Mutating a minibinder against an archease domain

The surface covered by the binder was a helix of the target, with its neighbouring loops and a short stretch of strand. A tyrosine, an alanine and a threonine formed an uncharged patch on that helix, flanked by mostly acidic side chains. The target was the archease domain-containing protein from Bacteria division TA06, and the binder a helical miniprotein of 68 residues. All structures and binding effects described here came from calculation, not experiment.

Target sequence: MGSYEVLEHTADLSLTIHGTTLEDLFATAARAMFECLVDIGSISASVEMDIHVVNGDEGVEELLVEWLRELLYRLATDEMLFCRFDIGRLSDREVVARCAGELVDPERHRLRTEIKSVTYHDLEVRQEPRGWVAHVLFDI

Starting binder: MTKEDLAEVREATLELVRTYHKAVGNQLTLEARDFLTGVFRDARNIFMDNGGPAEWKSLRAELKAIIQ

The two are predicted to dock like this:
Amino acid sequence: MGSYEVLEHTADLSLTIHGTTLEDLFATAARAMFECLVDIGSISASVEMDIHVVNGDEGVEELLVEWLRELLYRLATDEMLFCRFDIGRLSDREVVARCAGELVDPERHRLRTEIKSVTYHDLEVRQEPRGWVAHVLFDI
Amino acid sequence: MTKEDLAEVREATLELVRTYHKAVGNQLTLEARDFLTGVFRDARNIFMDNGGPAEWKSLRAELKAIIQ
Repeated sequence: MGSYEVLEHTADLSLTIHGTTLEDLFATAARAMFECLVDIGSISASVEMDIHVVNGDEGVEELLVEWLRELLYRLATDEMLFCRFDIGRLSDREVVARCAGELVDPERHRLRTEIKSVTYHDLEVRQEPRGWVAHVLFDI
Repeated sequence: MTKEDLAEVREATLELVRTYHKAVGNQLTLEARDFLTGVFRDARNIFMDNGGPAEWKSLRAELKAIIQ
């Protein structure tokens, strides 16, 4: 009988994120994602934008992915880099946030890597005695 | 890539997004968001590499107009 191997042609980026509250977890996940993309210290918080994500009925893990994907969508379509994430309201169905950042400037912002997607692979959000932990995999 | 080739890719990209947006409407499902993220990312790479910042900025504005 034959066999085969699957060869990895791009690296995945796996993160473990910790937050003291669920809101802190979501903000920290967003900050971590942008730090993977660019030196977040190079981003000026000169433009503010309201972000509202509604997840019909899938729960907090799916909401986290949708939150991160919305930010990635804004980067792709509006060329907005974010560096501040103020979560105003968060439930298992909804994130309401005010985010700050600026338009990409190729002379000041040097992109480190490209994130193709935020995946559901091994996705987990867990409450622990000292706060919250999430595991997220980015396709790069 | 020739200037004529880039113009053809530009028009094909716009038509792809127009057709997609007409099919799915204004409701941004998770799948629609991922698709558009990919299209904008790939178009940026092609047009920055072959046309430059002004060419990409022009295309991005037209793409944005379609999906708003």

At the start, the binder's Leu28, Arg33 and Leu36 gathered around target Tyr73, while its Thr37 and Phe40 covered the target's Ala76 and Thr77 patch. Binder Arg44 in the second helix, with Trp56 and Arg60 in the third, converged on target Glu79. Each mutant was made from the incumbent, the best binder so far, and compared with it.

Leucine 36 to lysine was predicted to bind worse. The lysine, in the second helix, still lay against target Tyr73, and binder Thr37 joined that ring as Leu28 left it. A charged side chain probably suited this aromatic surface less well than leucine.

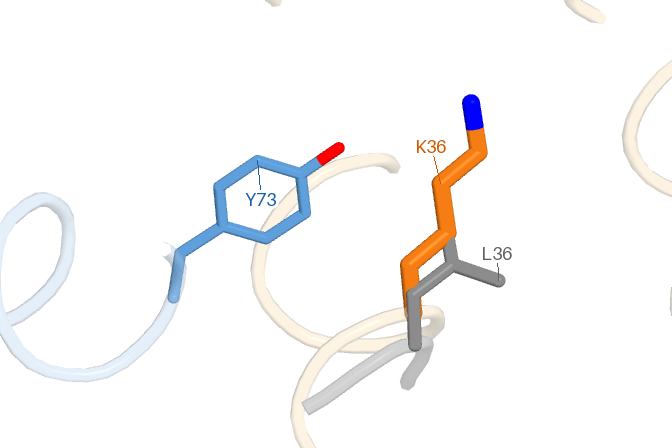
Leucine 36 to lysine beside target Tyr73, with the old side chain gray, the new one orange and target residues blue. Throughout, dashed lines are the polar contacts of just the one model drawn; the text goes by what most predictions agree on, which may be fewer bonds.

Phenylalanine 40 to tryptophan came out behind in the prediction. The larger ring still covered target Ala76 and Thr77, but binder Arg44 and Trp56 both let go of target Glu79. Its bulk may have displaced these neighbours, and new salt bridges to target Glu66 and Glu114 apparently did not compensate.

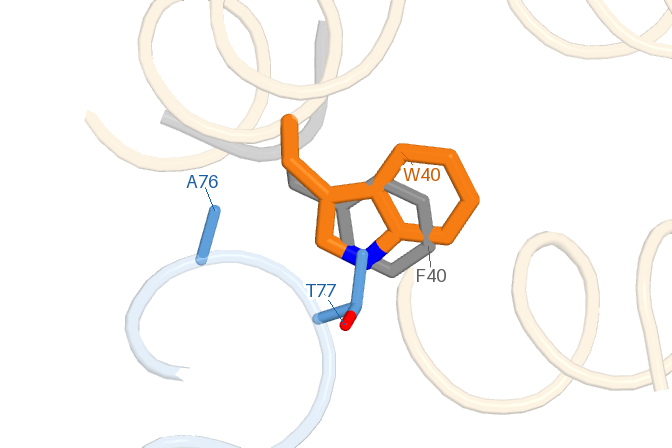
Phenylalanine 40 to tryptophan, with target Ala76 and Thr77.

Tryptophan 56 to histidine was less likely to bind, by the model. Tryptophan had hydrogen-bonded to target Glu79, which the shorter histidine scarcely reached. Binder Arg44 also lost its bridge to Glu79, and Arg60 its bond to the target's Thr77 backbone, suggesting that the indole helped organize this cluster.

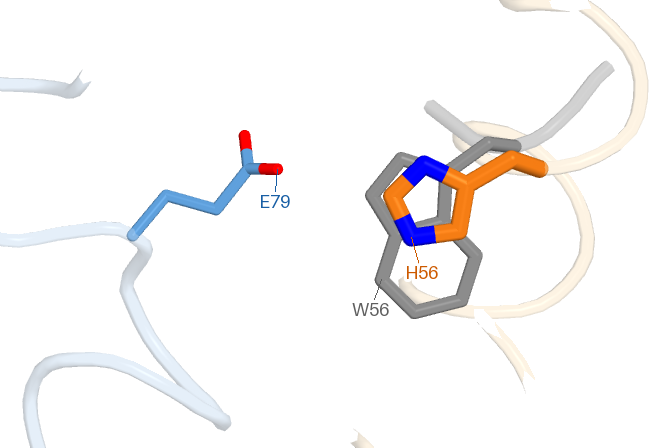
Tryptophan 56 to histidine, with target Glu79.

With arginine 44 to isoleucine, the mutant was expected to be a weaker binder. A salt bridge to target Glu79 gave way to a glancing contact. The lost pairing was the likely cost, since a hydrocarbon offers a carboxylate neither charge nor hydrogen bonds.

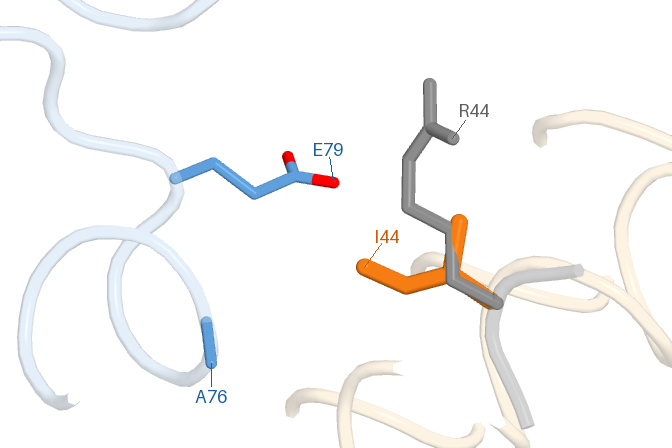
Arginine 44 to isoleucine, near target Ala76 and Glu79.

The next mutant combined leucine 36 to histidine, threonine 37 to tyrosine, phenylalanine 40 to arginine and isoleucine 67 to glutamine, and was predicted to bind far worse. It could not be placed reliably on the target. The first three positions had covered target Tyr73, Ala76 and Thr77, so added polarity and bulk may have spoiled that fit, though no single mutation could be blamed.

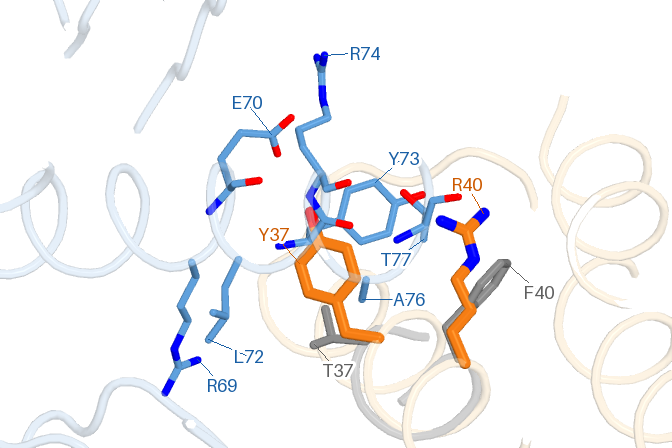
Threonine 37 to tyrosine and phenylalanine 40 to arginine, overlaid on the incumbent's pose near target Tyr73, Ala76 and Thr77.

Lysine 57 to glutamine came out far ahead in the prediction and became the incumbent. The lysine, in the third helix, had made no lasting contact, whereas glutamine hydrogen-bonded to target Glu79. A neutral amide perhaps fitted more easily than another positive charge beside binder Arg44 and Arg60. Elsewhere, binder Thr37 replaced Leu28 against target Tyr73, and binder Arg33 came near the like-charged target Arg74.

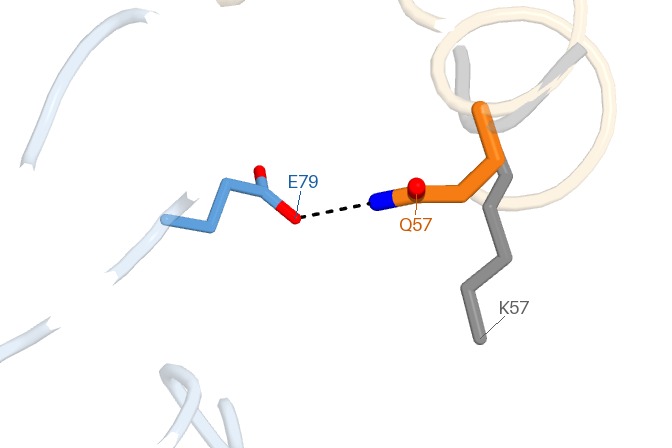
Lysine 57 to glutamine, with target Glu79.

Arginine 44 to glutamate left the design far less likely to bind, by the model. No dependable bound arrangement emerged. The mutation put a negative charge where the partner of target Glu79 had been, and repulsion would explain why the setback was larger than with isoleucine.

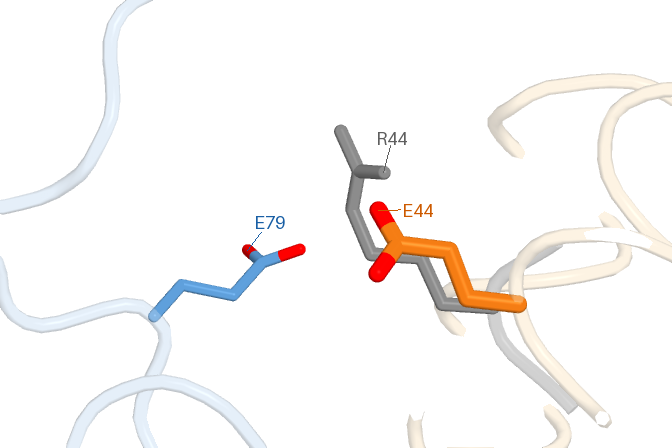
Arginine 44 to glutamate, with target Glu79.

Together, arginine 33 to phenylalanine, threonine 37 to valine, arginine 60 to tyrosine and lysine 64 to threonine were expected to give a far weaker binder. Its position on the target was uncertain. The side chains that had bridged to target Glu70, Glu79 and Asp78 were removed at once, plausibly too much positive charge to lose on this acidic surface.

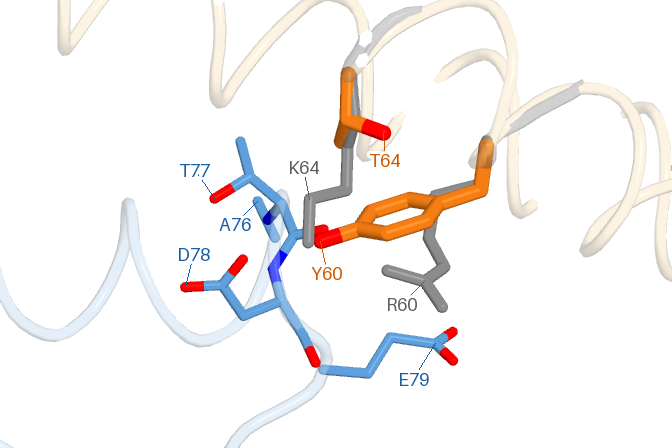
Arginine 60 to tyrosine and lysine 64 to threonine, overlaid on the incumbent's pose near target Thr77, Asp78 and Glu79.

Phenylalanine 40 to tyrosine was predicted to bind worse. The ring rested on target Ala76 and Thr77 as before, so the contacts did not explain the result. As with tryptophan, a larger ring system bearing a polar group may have suited this small patch poorly.

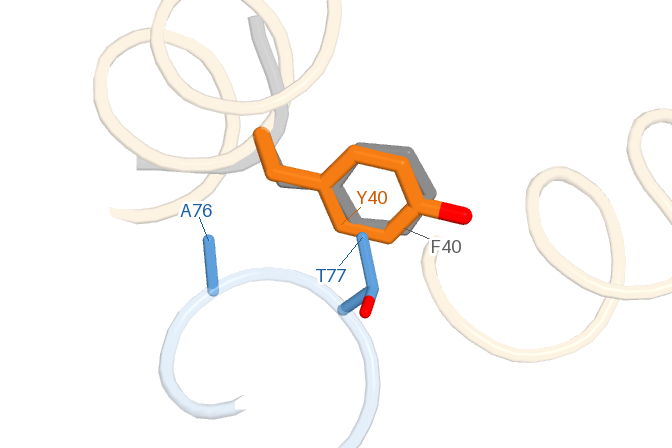
Phenylalanine 40 to tyrosine, with target Ala76 and Thr77.

A mutant carrying leucine 30 to tyrosine, arginine 33 to tryptophan, phenylalanine 40 to methionine and arginine 41 to phenylalanine came out far behind in the prediction. Binder Tyr30 gained hydrogen bonds to target Glu66, Tyr120 and the Glu62 backbone, and binder Met40 kept the old packing. However, Trp33 made a hydrogen bond to target Glu70 in place of a salt bridge, and Phe41 left target Glu114 and Lys116 for Leu72, Leu75 and Ala76. The new contacts seemingly did not make up for the old, though the individual effects could not be separated.

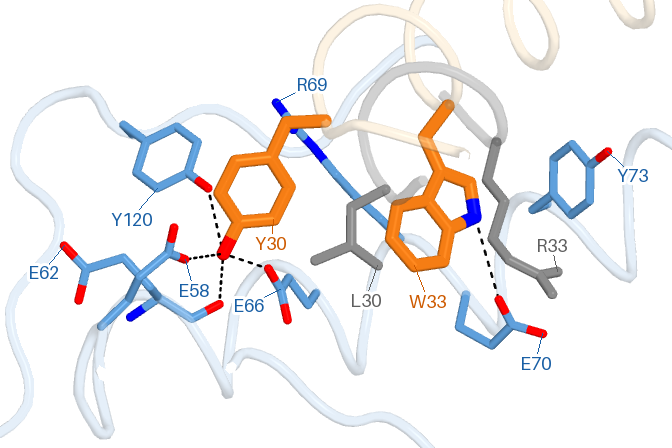
Leucine 30 to tyrosine and arginine 33 to tryptophan, with target Glu62, Glu66, Glu70, Tyr73 and Tyr120.

Combining leucine 30 to phenylalanine, phenylalanine 40 to tyrosine, arginine 41 to asparagine and arginine 60 to alanine made binding less likely, by the model. Binder Phe30 added contact with target Arg69, but the short Asn41 and Ala60 gave up the arginines' bonds to the target backbone. Binder Arg44 and Gln57 also lost target Glu79. The tyrosine, already unfavorable alone, may have shared the cost.

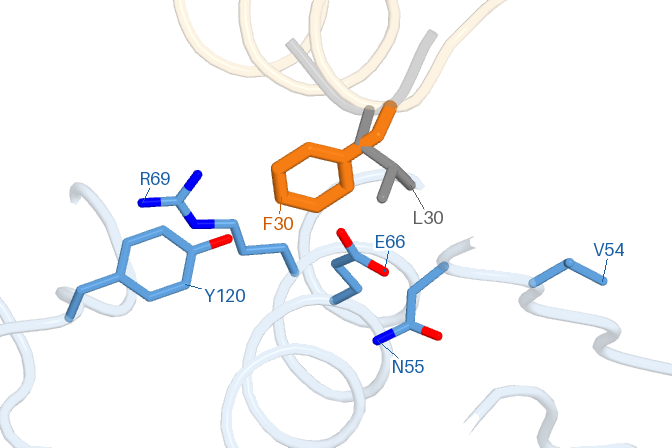
Leucine 30 to phenylalanine, with target Glu66, Arg69 and Tyr120.

Arginine 60 to serine was expected to be a weaker binder. Arginine had held both target Glu79 and the Thr77 backbone, and serine held neither. Binder Lys64 and Ile67 settled against target Thr77, but Arg44 and Gln57 again lost the glutamate, suggesting that Arg60 steadied the surrounding network.

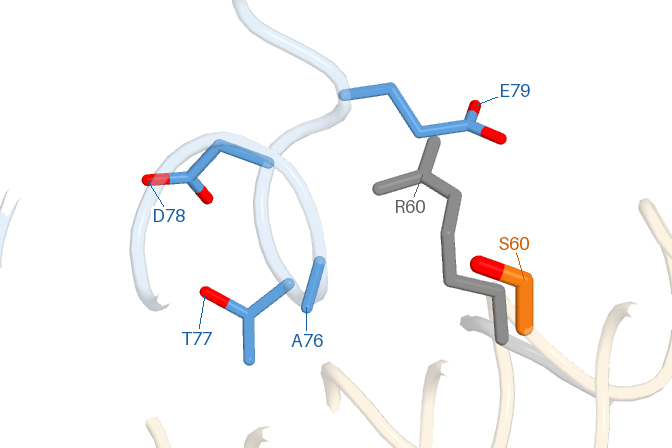
Arginine 60 to serine, with target Thr77, Asp78 and Glu79.

Asparagine 45 to tyrosine fell behind in the prediction. The asparagine, in the second helix, had hydrogen-bonded to Glu114 in a target loop, while tyrosine found no stable partner. Packing around target Tyr73 also shifted, but the missing bond was the simpler explanation.

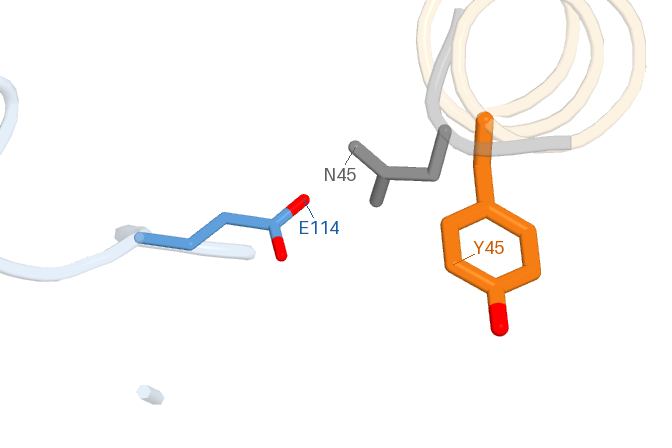
Asparagine 45 to tyrosine, with target Glu114.

Leucine 30 to isoleucine, arginine 44 to serine, lysine 64 to proline and isoleucine 67 to valine, made together, were predicted to bind far worse. The model offered no trustworthy complex. The salt-bridge partners of target Glu79 and Asp78 at positions 44 and 64 were gone, and proline may also have distorted the third helix.

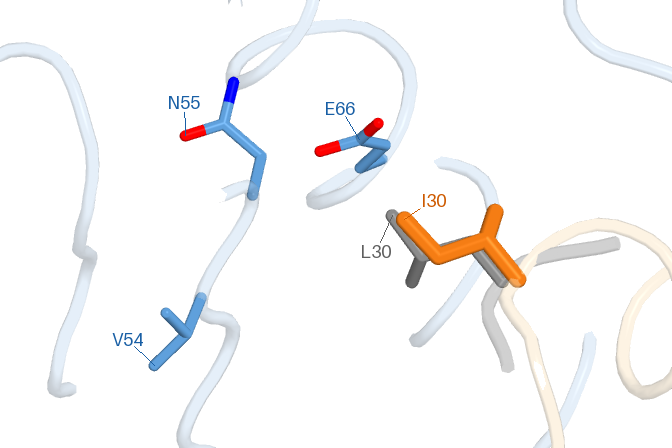
Leucine 30 to isoleucine, overlaid on the incumbent's pose near target Val54, Asn55 and Glu66.

Leucine 30 to proline was predicted to bind better and was carried forward. Leucine had leaned on target Glu66, which proline only grazed. Meanwhile, binder Leu28 returned to target Tyr73, and binder Arg33 moved clear of target Arg74. Proline often suits the start of a helix, so the benefit may have come from shaping the backbone where the second helix began.

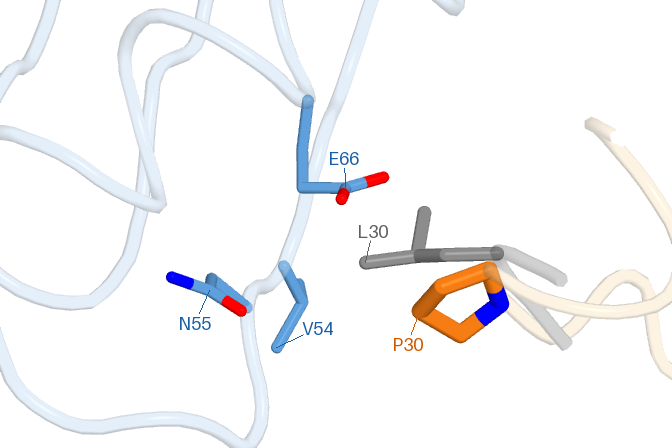
Leucine 30 to proline, with target Val54, Asn55 and Glu66.

Glycine 52 to alanine came out about level in the prediction, and the incumbent stood. Neither residue at this loop position made steady contact with the target.

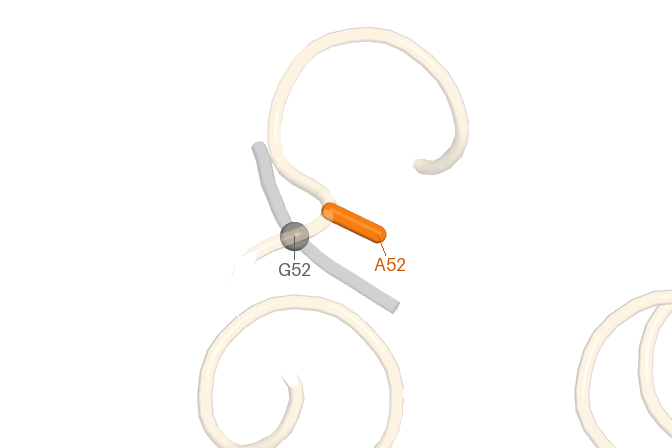
Glycine 52 to alanine, with no target residue near enough to draw.

Arginine 33 to valine was expected to bind about as well and was not kept. Salt bridges to target Glu66 and Glu70 disappeared, but valine stayed against target Tyr73 and also met Arg69. Nonpolar packing apparently could stand in for charge pairing here.

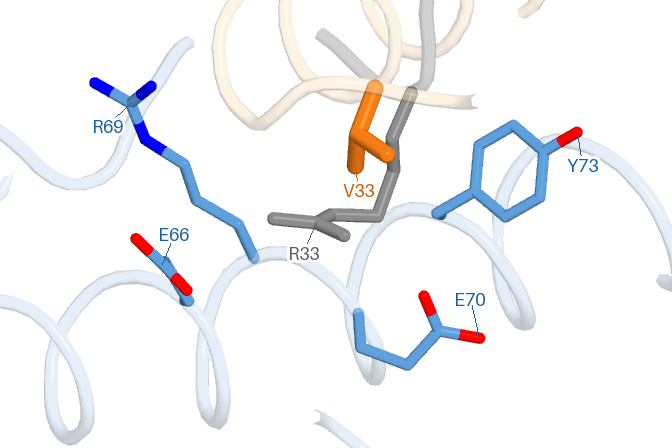
Arginine 33 to valine, with target Glu66, Arg69, Glu70 and Tyr73.

Glutamine 57 to arginine was less likely to bind, by the model. The hydrogen bond to target Glu79 vanished, and arginine, like the original lysine, found no regular partner. This supported the idea that the position favored a neutral donor over a long cation.

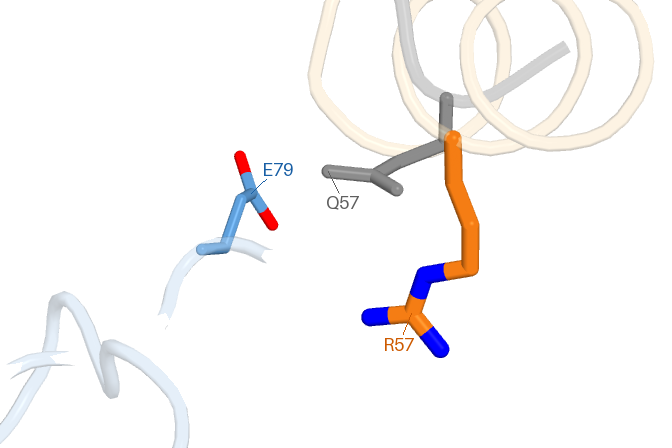
Glutamine 57 to arginine, with target Glu79.

Histidine 21 to tryptophan, aspartate 34 to tyrosine, methionine 48 to isoleucine and glycine 52 to alanine together came out ahead in the prediction, and all were kept. Binder Asp34 had bridged to target Arg69 but sat near the like-charged Glu66. Tyrosine removed that clash and lay against target Arg69 and Ser117, while binder Leu36 slipped off target Tyr73. Only position 34 of the four touched the target, but the others could have acted through the fold, so the gain belonged to the set.

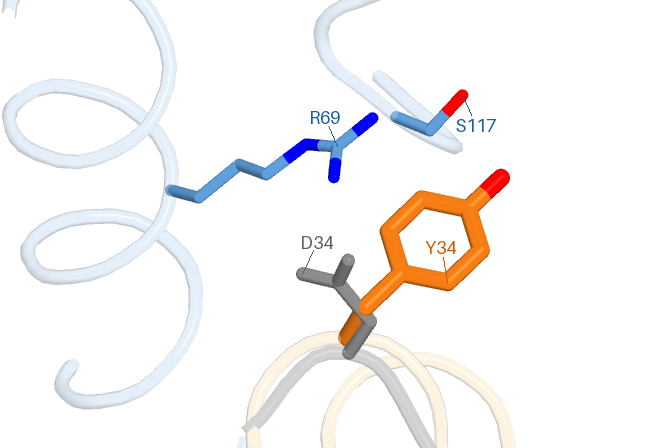
Aspartate 34 to tyrosine, with target Arg69 and Ser117.

This last mutant was the best overall and was predicted to bind far better than the starting design. It carried Trp21, Pro30, Tyr34, Ile48, Ala52 and Gln57.

Final binder: MTKEDLAEVREATLELVRTYWKAVGNQLTPEARYFLTGVFRDARNIFIDNGAPAEWQSLRAELKAIIQ

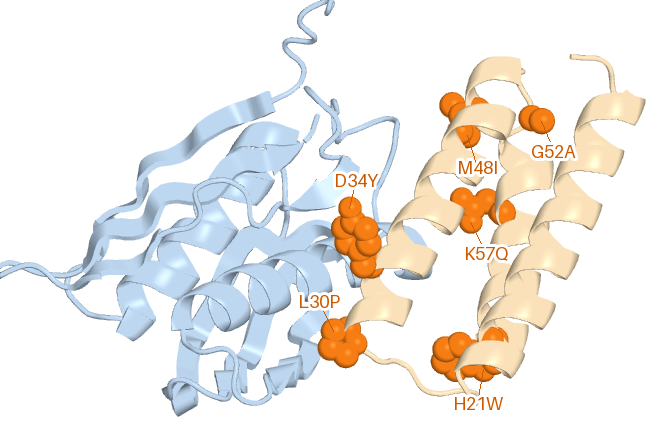
The final complex, with the target pale blue, the binder pale orange and side chains that differ from the start as orange spheres.

The predictions favored a binder that surrounded target Glu79 with arginines at 44 and 60 and neutral hydrogen-bond donors, tryptophan and glutamine, at 56 and 57. They preferred phenylalanine at 40 over target Ala76 and Thr77, leucine rather than lysine at 36, and asparagine at 45 facing target Glu114. The best design also kept binder Leu28 and Thr37 on target Tyr73, Arg41 on the target's Lys116 backbone and Lys64 on target Asp78, though none of these was tested alone. Early in the second helix, the model favored proline at 30, accepted arginine or valine at 33, and took tyrosine at 34 as part of a group. It disfavored larger rings at 40, positive charge at 57, and shortening the side chains around target Glu79. The single mutation it penalized most was an acid at 44, opposite that glutamate.